# Fitting a minibinder to an HPt domain

This site posed a mixed chemical problem: its helices carried exposed hydrophobic side chains beside a run of acidic ones, so a partner had to cover a greasy surface while accommodating charges that prefer water. The target was an HPt domain-containing protein from Rhodobacterales, and the binder had 77 residues. Every structure here was predicted and every binding outcome inferred from those predictions, with nothing measured.

Target sequence: MNWARVQDLRREVGEDAFSEVVALFLEETESVAQTLRAPSPATPLTPGDLEDLMHFLKGAALNLGFDELARLCQTAEVDARTGTSAEIDITPILNAYDQSKSDLLAGLPRLGAVA

Starting binder: SRQRRAARLIVILAKRAPKAFLRFAETFSPSGFAEAVDEGMRTEPDGREILERIKSLLRANNPEYYRELMIAYRRRQ

Predicted starting complex, target first:
């Protein structure tokens, strides 16, 4: 977790918007994570779908201080763009997301106590 | 719903957090970003001011993305 980034985000958006911004980013990242966990056999993710999801997840992760997740998303985005989608390992991405989300939620009360 | 959440983030970040805004904006394709911006501007009372701020930030910090965004945005109008 990049806590310096989380602190910068709080200063940037202000105390009155910080909780909403974090919640919106978490909802976006959770939506992507659920899509990755339960792909439908009837509507499988295309390489273009994966590229778009990884690109979006990377941006949200960078804003929340999920630097490891963002790095993994960058690699997966490139792999999807170059047509190697069958070789994309989603498990490290989901593990990094789960760990980062857990760390954030555990640490937010300590940050929010100052507010 | 996903477009609506993205639009809300875009609005908040553009107004309050330029660095976070630029990082988040760059995660969209220009056409996807244009769609989210249009959705956000429709629901905000100060939508024109927000749009001008978005243009100013992107023009100054990522002019190539800005150019593609303006093309995509023009196509929507």
């Amino acid at each position: 977790m990049n806590w310096a980034r989380v602190q910068d985000l709080r200063r940037e958006v202000g105390e009155d918007a910080f909780s909403e911004v974090v919640a919106l980013f978490l909802e976006e990242t959770e939506s992507v994570a659920q899509t990755l966990r339960a792909p439908s056999p009837a509507t499988p993710l295309t390489p273009g779908d994966l590229e778009d999801l990884m690109h979006f997840l990377k941006g949200a992760a960078l804003n929340l201080g999920f630097d490891e997740l963002a790095r993994l998303c960058q690699t997966a985005e490139v792999d999807a763009r170059t047509g190697t989608s069958a070789e994309i390992d989603i498990t490290p991405i989901l593990n990094a997301y789960d760990q980062s989300k857990s760390d954030l939620l555990a640490g937010l009360p300590r940050l929010g106590a100052v507010a | 719903s996903r477009q609506r959440r993205a639009a809300r983030l875009i609005v908040i970040l553009a107004k309050r957090a330029p660095k976070a805004f630029l990082r988040f904006a760059e995660t969209f394709s220009p056409s996807g970003f244009a769609e989210a911006v249009d959705e956000g501007m429709r629901t905000e009372p100060d939508g024109r001011e927000i749009l001008e701020r978005i243009k100013s930030l992107l023009r100054a910090n990522n002019p190539e993305y800005y150019r593609e965004l303006m093309i995509a945005y023009r196509r929507r109008q």

In the starting model, the binder's first helix lay across target Val21, Leu24 and Phe25 and their acidic neighbours, while its second helix reached target His55 and Phe56. Each round made replacements in the template, meaning the best design up to that point.

## 1. L9M+L13Y

As a result of L9M+L13Y, predicted affinity fell. Both leucines, in the binder's first helix, had rested against target Phe25, with binder Leu9 also touching target Leu24. The variant could not be placed reliably on the target, so its contacts offered no explanation.

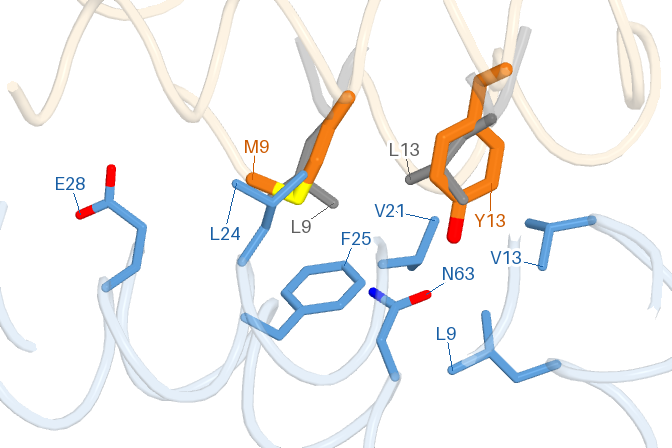
L9M+L13Y near target Val21, Leu24 and Phe25, with old side chains gray, new ones orange and target residues blue. In every panel, a dashed line is a polar contact in that particular model; the text goes by what most predictions agree on, which may be fewer bonds.

## 2. L13Y

Given L13Y alone, the variant was expected to bind about as well as the template. Tyrosine kept the contact with target Phe25, reached Val13 and hydrogen-bonded to Asn63, but binder Phe24 left target Phe56. This tolerance suggested that L9M, alone or in combination, had caused the previous decline.

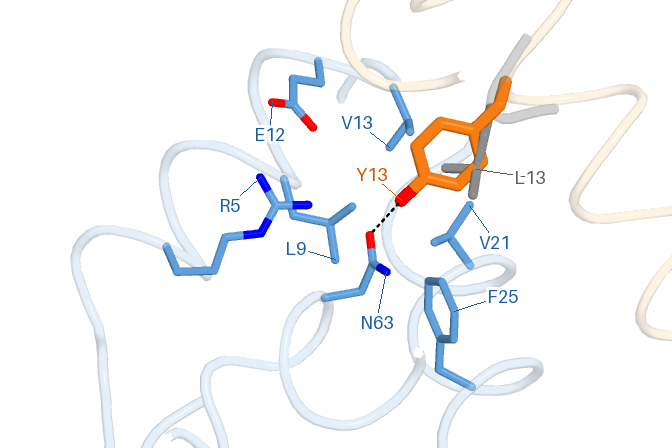
L13Y among target Val13, Phe25 and Asn63.

## 3. T27H

With T27H in the second helix, engagement was predicted to be preserved. Histidine lay against target His55 and Gly59 as threonine had, and the disappearance of a backbone hydrogen bond to His55 carried no evident cost.

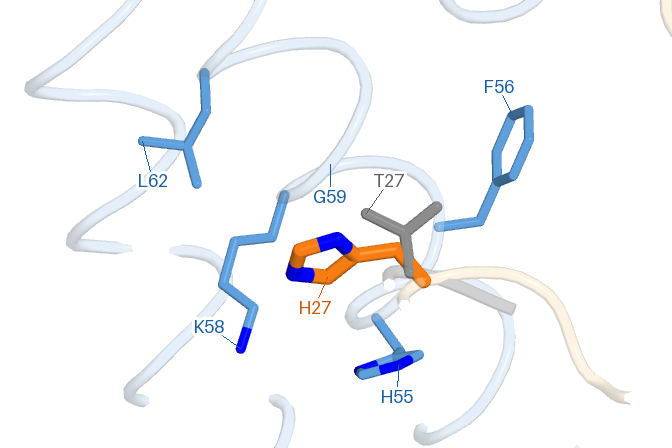
T27H beside target His55, Phe56 and Gly59.

## 4. L9I+F28E

L9I+F28E led to a loss of computed affinity. Binder Leu9 had covered target Leu24 and Phe25, and binder Phe28, in a loop, had met target Phe56. No dependable arrangement emerged for the variant. Isoleucine's different branching or glutamate's charge beside an aromatic ring could have been responsible.

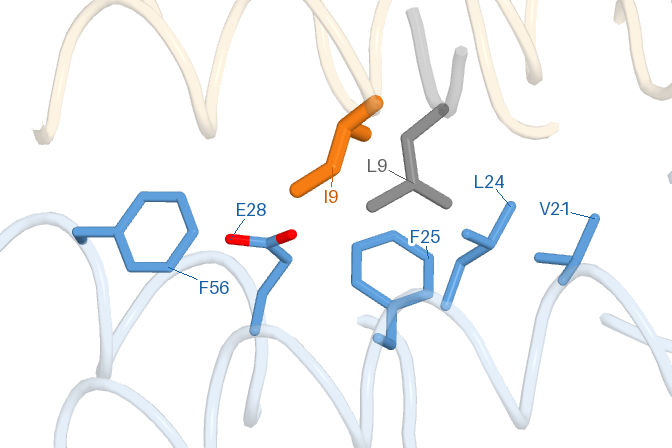
L9I near target Val21, Leu24 and Phe25.

## 5. R16K

Given R16K, binding was expected to roughly equal the template's. At the end of the first helix, lysine retained the salt bridge to target Asp16 and contact with Val13 and Ala17. The hydrogen bond to the target Val13 backbone vanished, as did some contacts elsewhere, but a long cationic side chain apparently sufficed here.

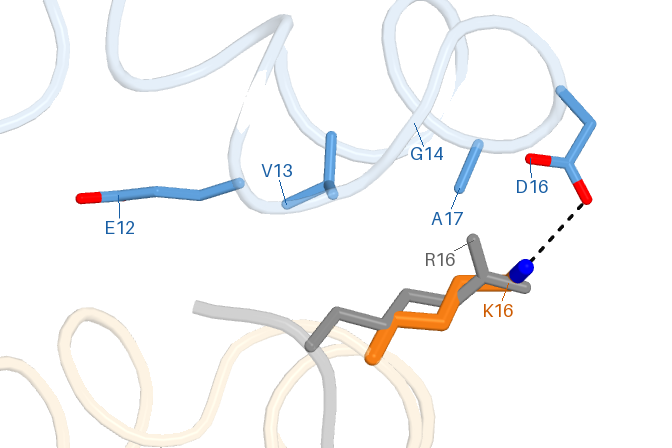
R16K beside target Val13, Asp16 and Ala17.

## 6. R23Q+T27S

When the binder took on R23Q+T27S, its predicted engagement was enhanced, and this variant became the template. In the second helix, Arg23 had sat near the like charge of target Arg5, whereas neutral glutamine just brushed target Leu62 and Asn63. Serine traded threonine's contacts with target His55 and Gly59 for Phe56. Either reduced repulsion or altered packing might have helped, and this round could not separate them.

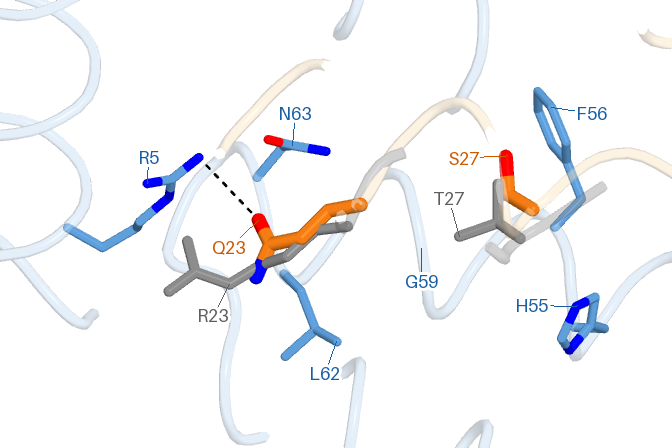
R23Q+T27S with target Arg5, His55, Phe56 and Asn63.

## 7. F28L

As a result of F28L, modelled affinity rose, and the replacement was carried forward. Leucine still met target Phe56. Meanwhile, binder Ala20 gained a backbone hydrogen bond to target Asn63, and binder Gln23 settled against target Leu62 and Asn63. The smaller loop residue may have let the second helix sit more snugly.

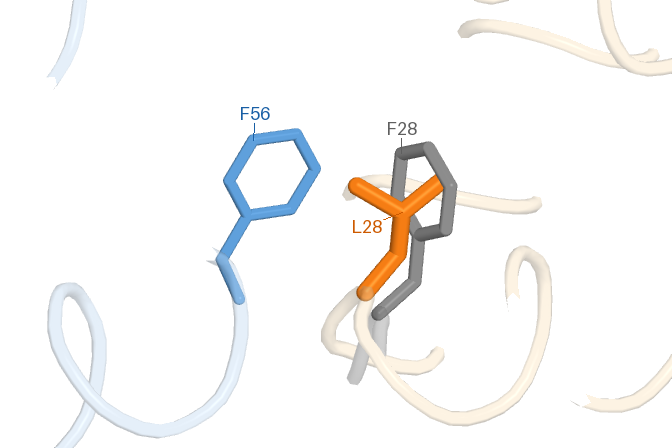
F28L against target Phe56.

## 8. R5K+L9Y

Given R5K+L9Y, the variant was expected to fall far short of the template. Binder Arg5 had formed salt bridges with target Glu27 and Glu28, while binder Leu9 nestled among target Val21, Leu24 and Phe25. The new complex was too uncertain to interpret. Tyrosine may have crowded that patch, although lysine's share of the loss remained unknown.

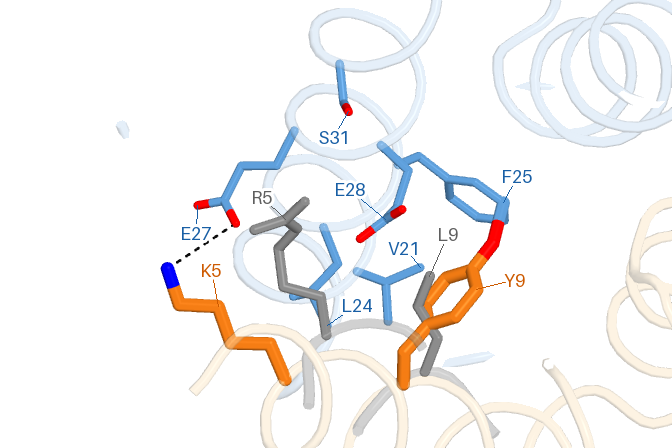
R5K+L9Y near target Leu24, Phe25, Glu27 and Glu28.

## 9. R2Q+I12M

With R2Q+I12M in the first helix, engagement was predicted to be impaired. Glutamine gave up arginine's salt bridge to target Glu28 and touched Phe56 instead. Methionine kept target Glu20 and Val21 and added Leu24. Binder Arg5 also lost its bridge to target Glu27, so weaker charge pairing may have outweighed the added packing and new hydrogen bonds elsewhere.

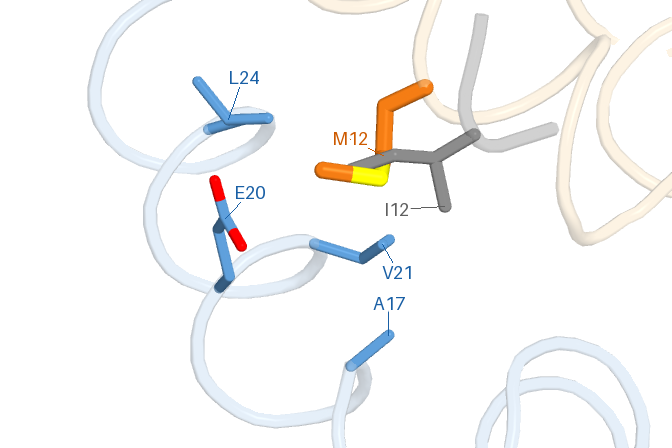
I12M among target Glu20, Val21 and Leu24.

## 10. A6L+Q23R

After A6L+Q23R, predicted affinity was neither gained nor lost. Leucine, in the first helix, leaned on target Glu28, which alanine had only grazed. Arginine returned near target Arg5 and kept contact with Leu62, but not Gly59 or Asn63. The two effects could have been small or could have cancelled.

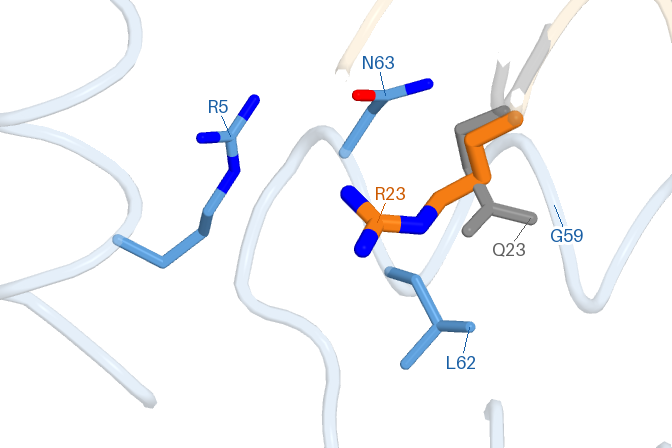
Q23R near target Arg5, Gly59, Leu62 and Asn63.

## 11. R16K+Q23A

Given R16K+Q23A, the variant was expected to bind less well than the template. This time lysine held target Val13 but lost Ala17 and the Asp16 salt bridge. Alanine surrendered nearly all of glutamine's contact with target Gly59, Leu62 and Asn63, and binder Ala20 lost its hydrogen bond. The earlier tolerance of R16K cast suspicion on Q23A, though that had been a different template.

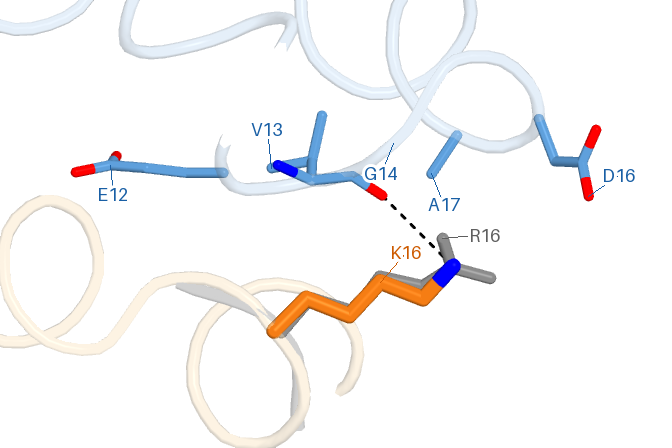
R16K near target Val13, Asp16 and Ala17.

## 12. G40M

Once the binder took on G40M, its predicted engagement was greatly enhanced, making this the new template. Position 40 lay in the third helix, where neither residue touched the target consistently. Binder Arg5 gained packing against target Glu28 and binder Arg16 left target Ala17, shifts that hardly explained the gain. Methionine favors helices more than glycine does and may have steadied the binder's fold.

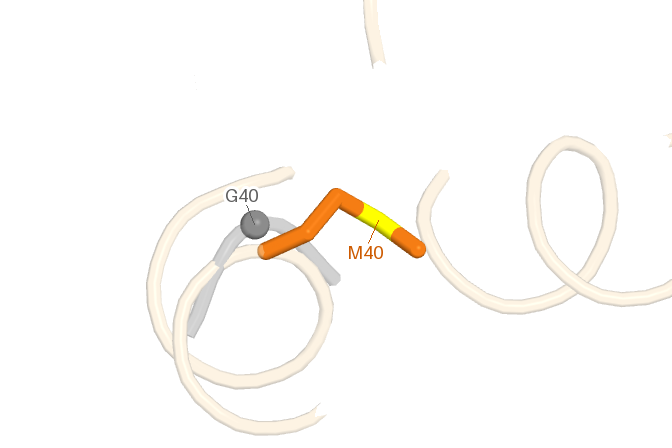
G40M, with no target residue near enough to be drawn.

## 13. E26K

As a result of E26K, computed affinity dropped. Both residues made a backbone hydrogen bond from the second helix to target His55, so the contacts gave no reason. The charge reversal might have disturbed electrostatics within the already arginine-rich binder.

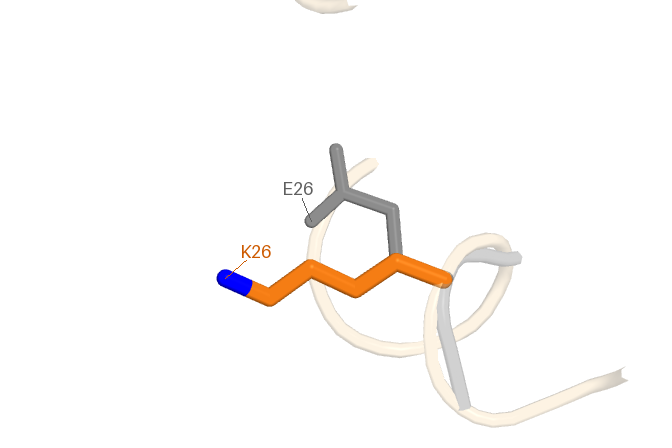
E26K, with no target residue within drawing distance.

## 14. Q23R

Given Q23R alone, the variant was expected to match the template. Arginine again approached target Arg5, but it kept glutamine's contacts with target Gly59, Leu62 and Asn63 and hydrogen-bonded to Asn63. This cautioned against crediting the gain in round 6 simply to relief of repulsion.

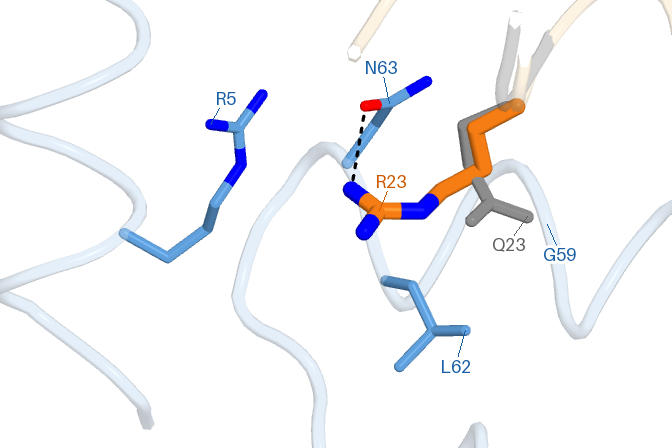
Q23R beside target Arg5, Leu62 and Asn63.

## 15. P18A+S29N

With P18A+S29N, modelled engagement was preserved. Neither proline nor alanine, at the start of the second helix, made lasting contact with the target. In the following loop, serine had also stayed clear, and asparagine merely skimmed target Asp52. Both positions appeared peripheral.

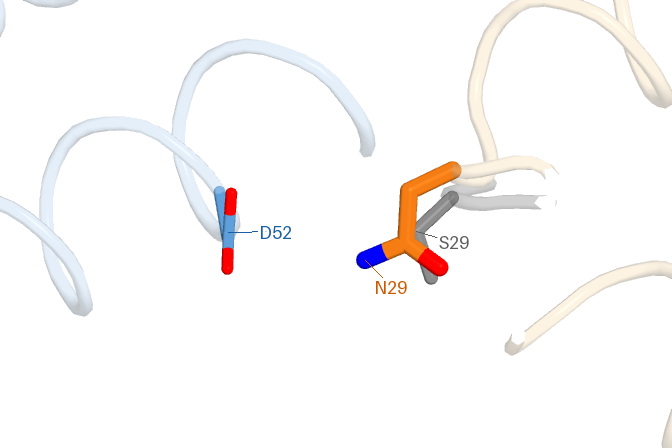
S29N near target Asp52.

## 16. A20L+F24M

A20L+F24M brought a large loss of predicted affinity. In the second helix, leucine touched target Asn63 without alanine's backbone hydrogen bond, and methionine abandoned the aromatic contacts with target Phe25 and Phe56. Binder Leu9 and Leu13 also slipped from target Val21 and Phe25, respectively. Added bulk, the missing ring or both could have unseated the helices.

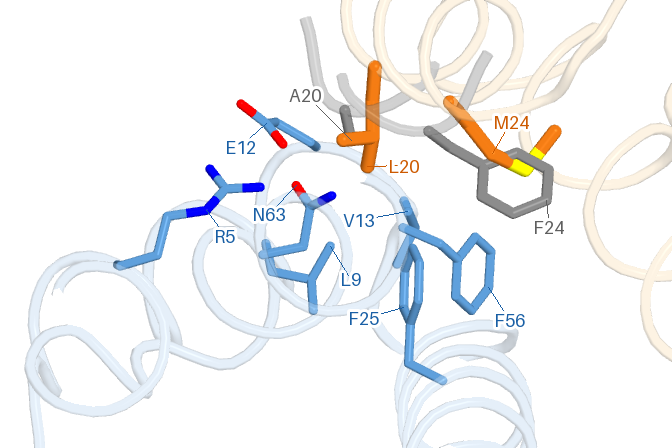
A20L+F24M with target Phe25, Phe56 and Asn63.

## 17. K19R

Given K19R, binding was expected to stay level with the template's. Lysine, early in the second helix, had scarcely reached target Glu12. Arginine formed a salt bridge with target Asp8 but also pressed against target Arg5, so attraction and repulsion may have balanced.

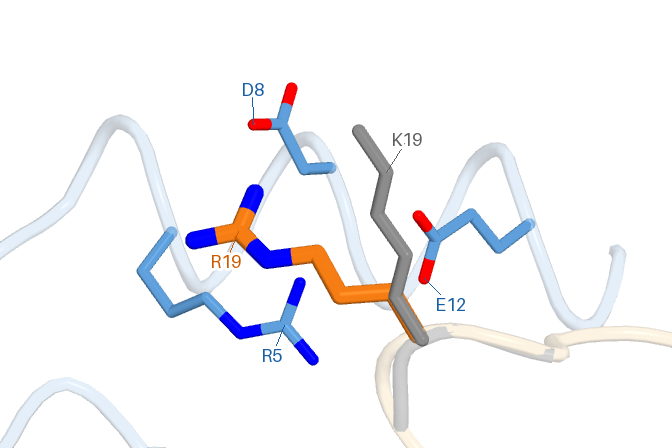
K19R among target Arg5, Asp8 and Glu12.

## 18. A17K

When the binder took on A17K, engagement was predicted to be severely impaired. From the loop between the first two helices, lysine touched target Glu12 as alanine had, without forming a salt bridge. Neighbouring residues gained contacts, but binder Arg2, Leu9 and Gln23 lost theirs with target Glu28, Val21 and Gly59, respectively. Accommodating the longer side chain may have shifted the whole binder.

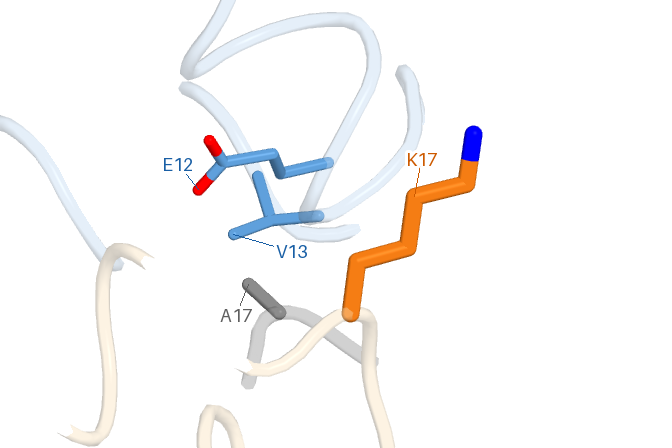
A17K beside target Glu12 and Val13.

## 19. L9K

As a result of L9K, modelled affinity declined. Lysine still lay along target Leu24 and Phe25 but no longer reached Val21, and binder Arg5 lost packing against target Glu28. An unbranched chain with a charged tip was probably a poor substitute for leucine on this hydrophobic patch.

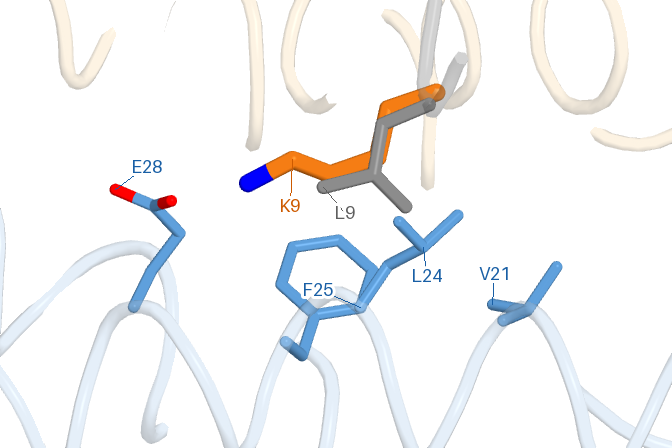
L9K near target Val21, Leu24 and Phe25.

## The best design

The best of the series was the template from round 12, carrying R23Q+T27S+F28L+G40M. It was predicted to bind far better than the starting design, and its interface was modelled with confidence.

Final binder: SRQRRAARLIVILAKRAPKAFLQFAESLSPSGFAEAVDEMMRTEPDGREILERIKSLLRANNPEYYRELMIAYRRRQ

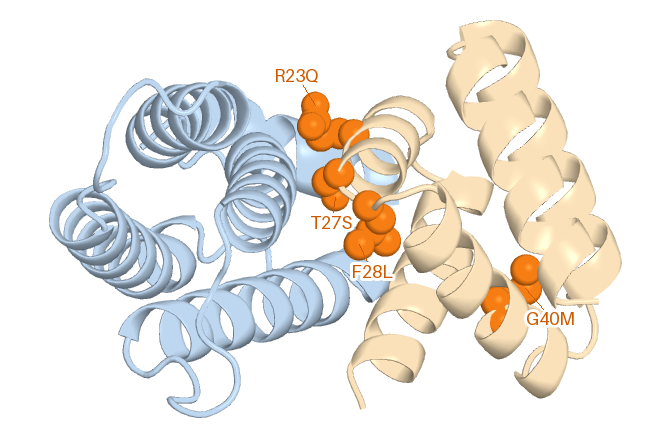
The final complex, with the target pale blue, the binder pale orange and the side chains changed by R23Q+T27S+F28L+G40M as orange spheres.

## What this target wants from a binder

The predictions favored a hydrophobic centre, with binder Leu9, Ile12 and Leu13 covering the patch formed by target Val21, Leu24 and Phe25, and binder Phe24 spanning target Phe25 and Phe56. Binder position 13 also accepted tyrosine, while position 28 did better with leucine than phenylalanine. Around this centre, binder Arg2, Arg5, Arg8 and Arg16 supplied positive partners for target Asp16, Glu20, Glu27 and Glu28.

Elsewhere on the binder, the predictions favored small alanines at 17 and 20, a long polar residue such as glutamine or arginine at 23, and glutamate over lysine at 26. Serine at 27 fitted against target Phe56, though it was never tested alone. Methionine was strongly preferred to glycine at 40, away from the interface.

The clearest thing to avoid was lysine at binder position 9, 17 or 26, which showed that an acidic target did not reward positive charge everywhere. The paired replacements also argued, less directly, against removing the charge at 2, enlarging 20, trimming 23 or giving up the ring at 24. Every variant that replaced binder Leu9 was predicted to bind worse, so leucine remained the favored choice there.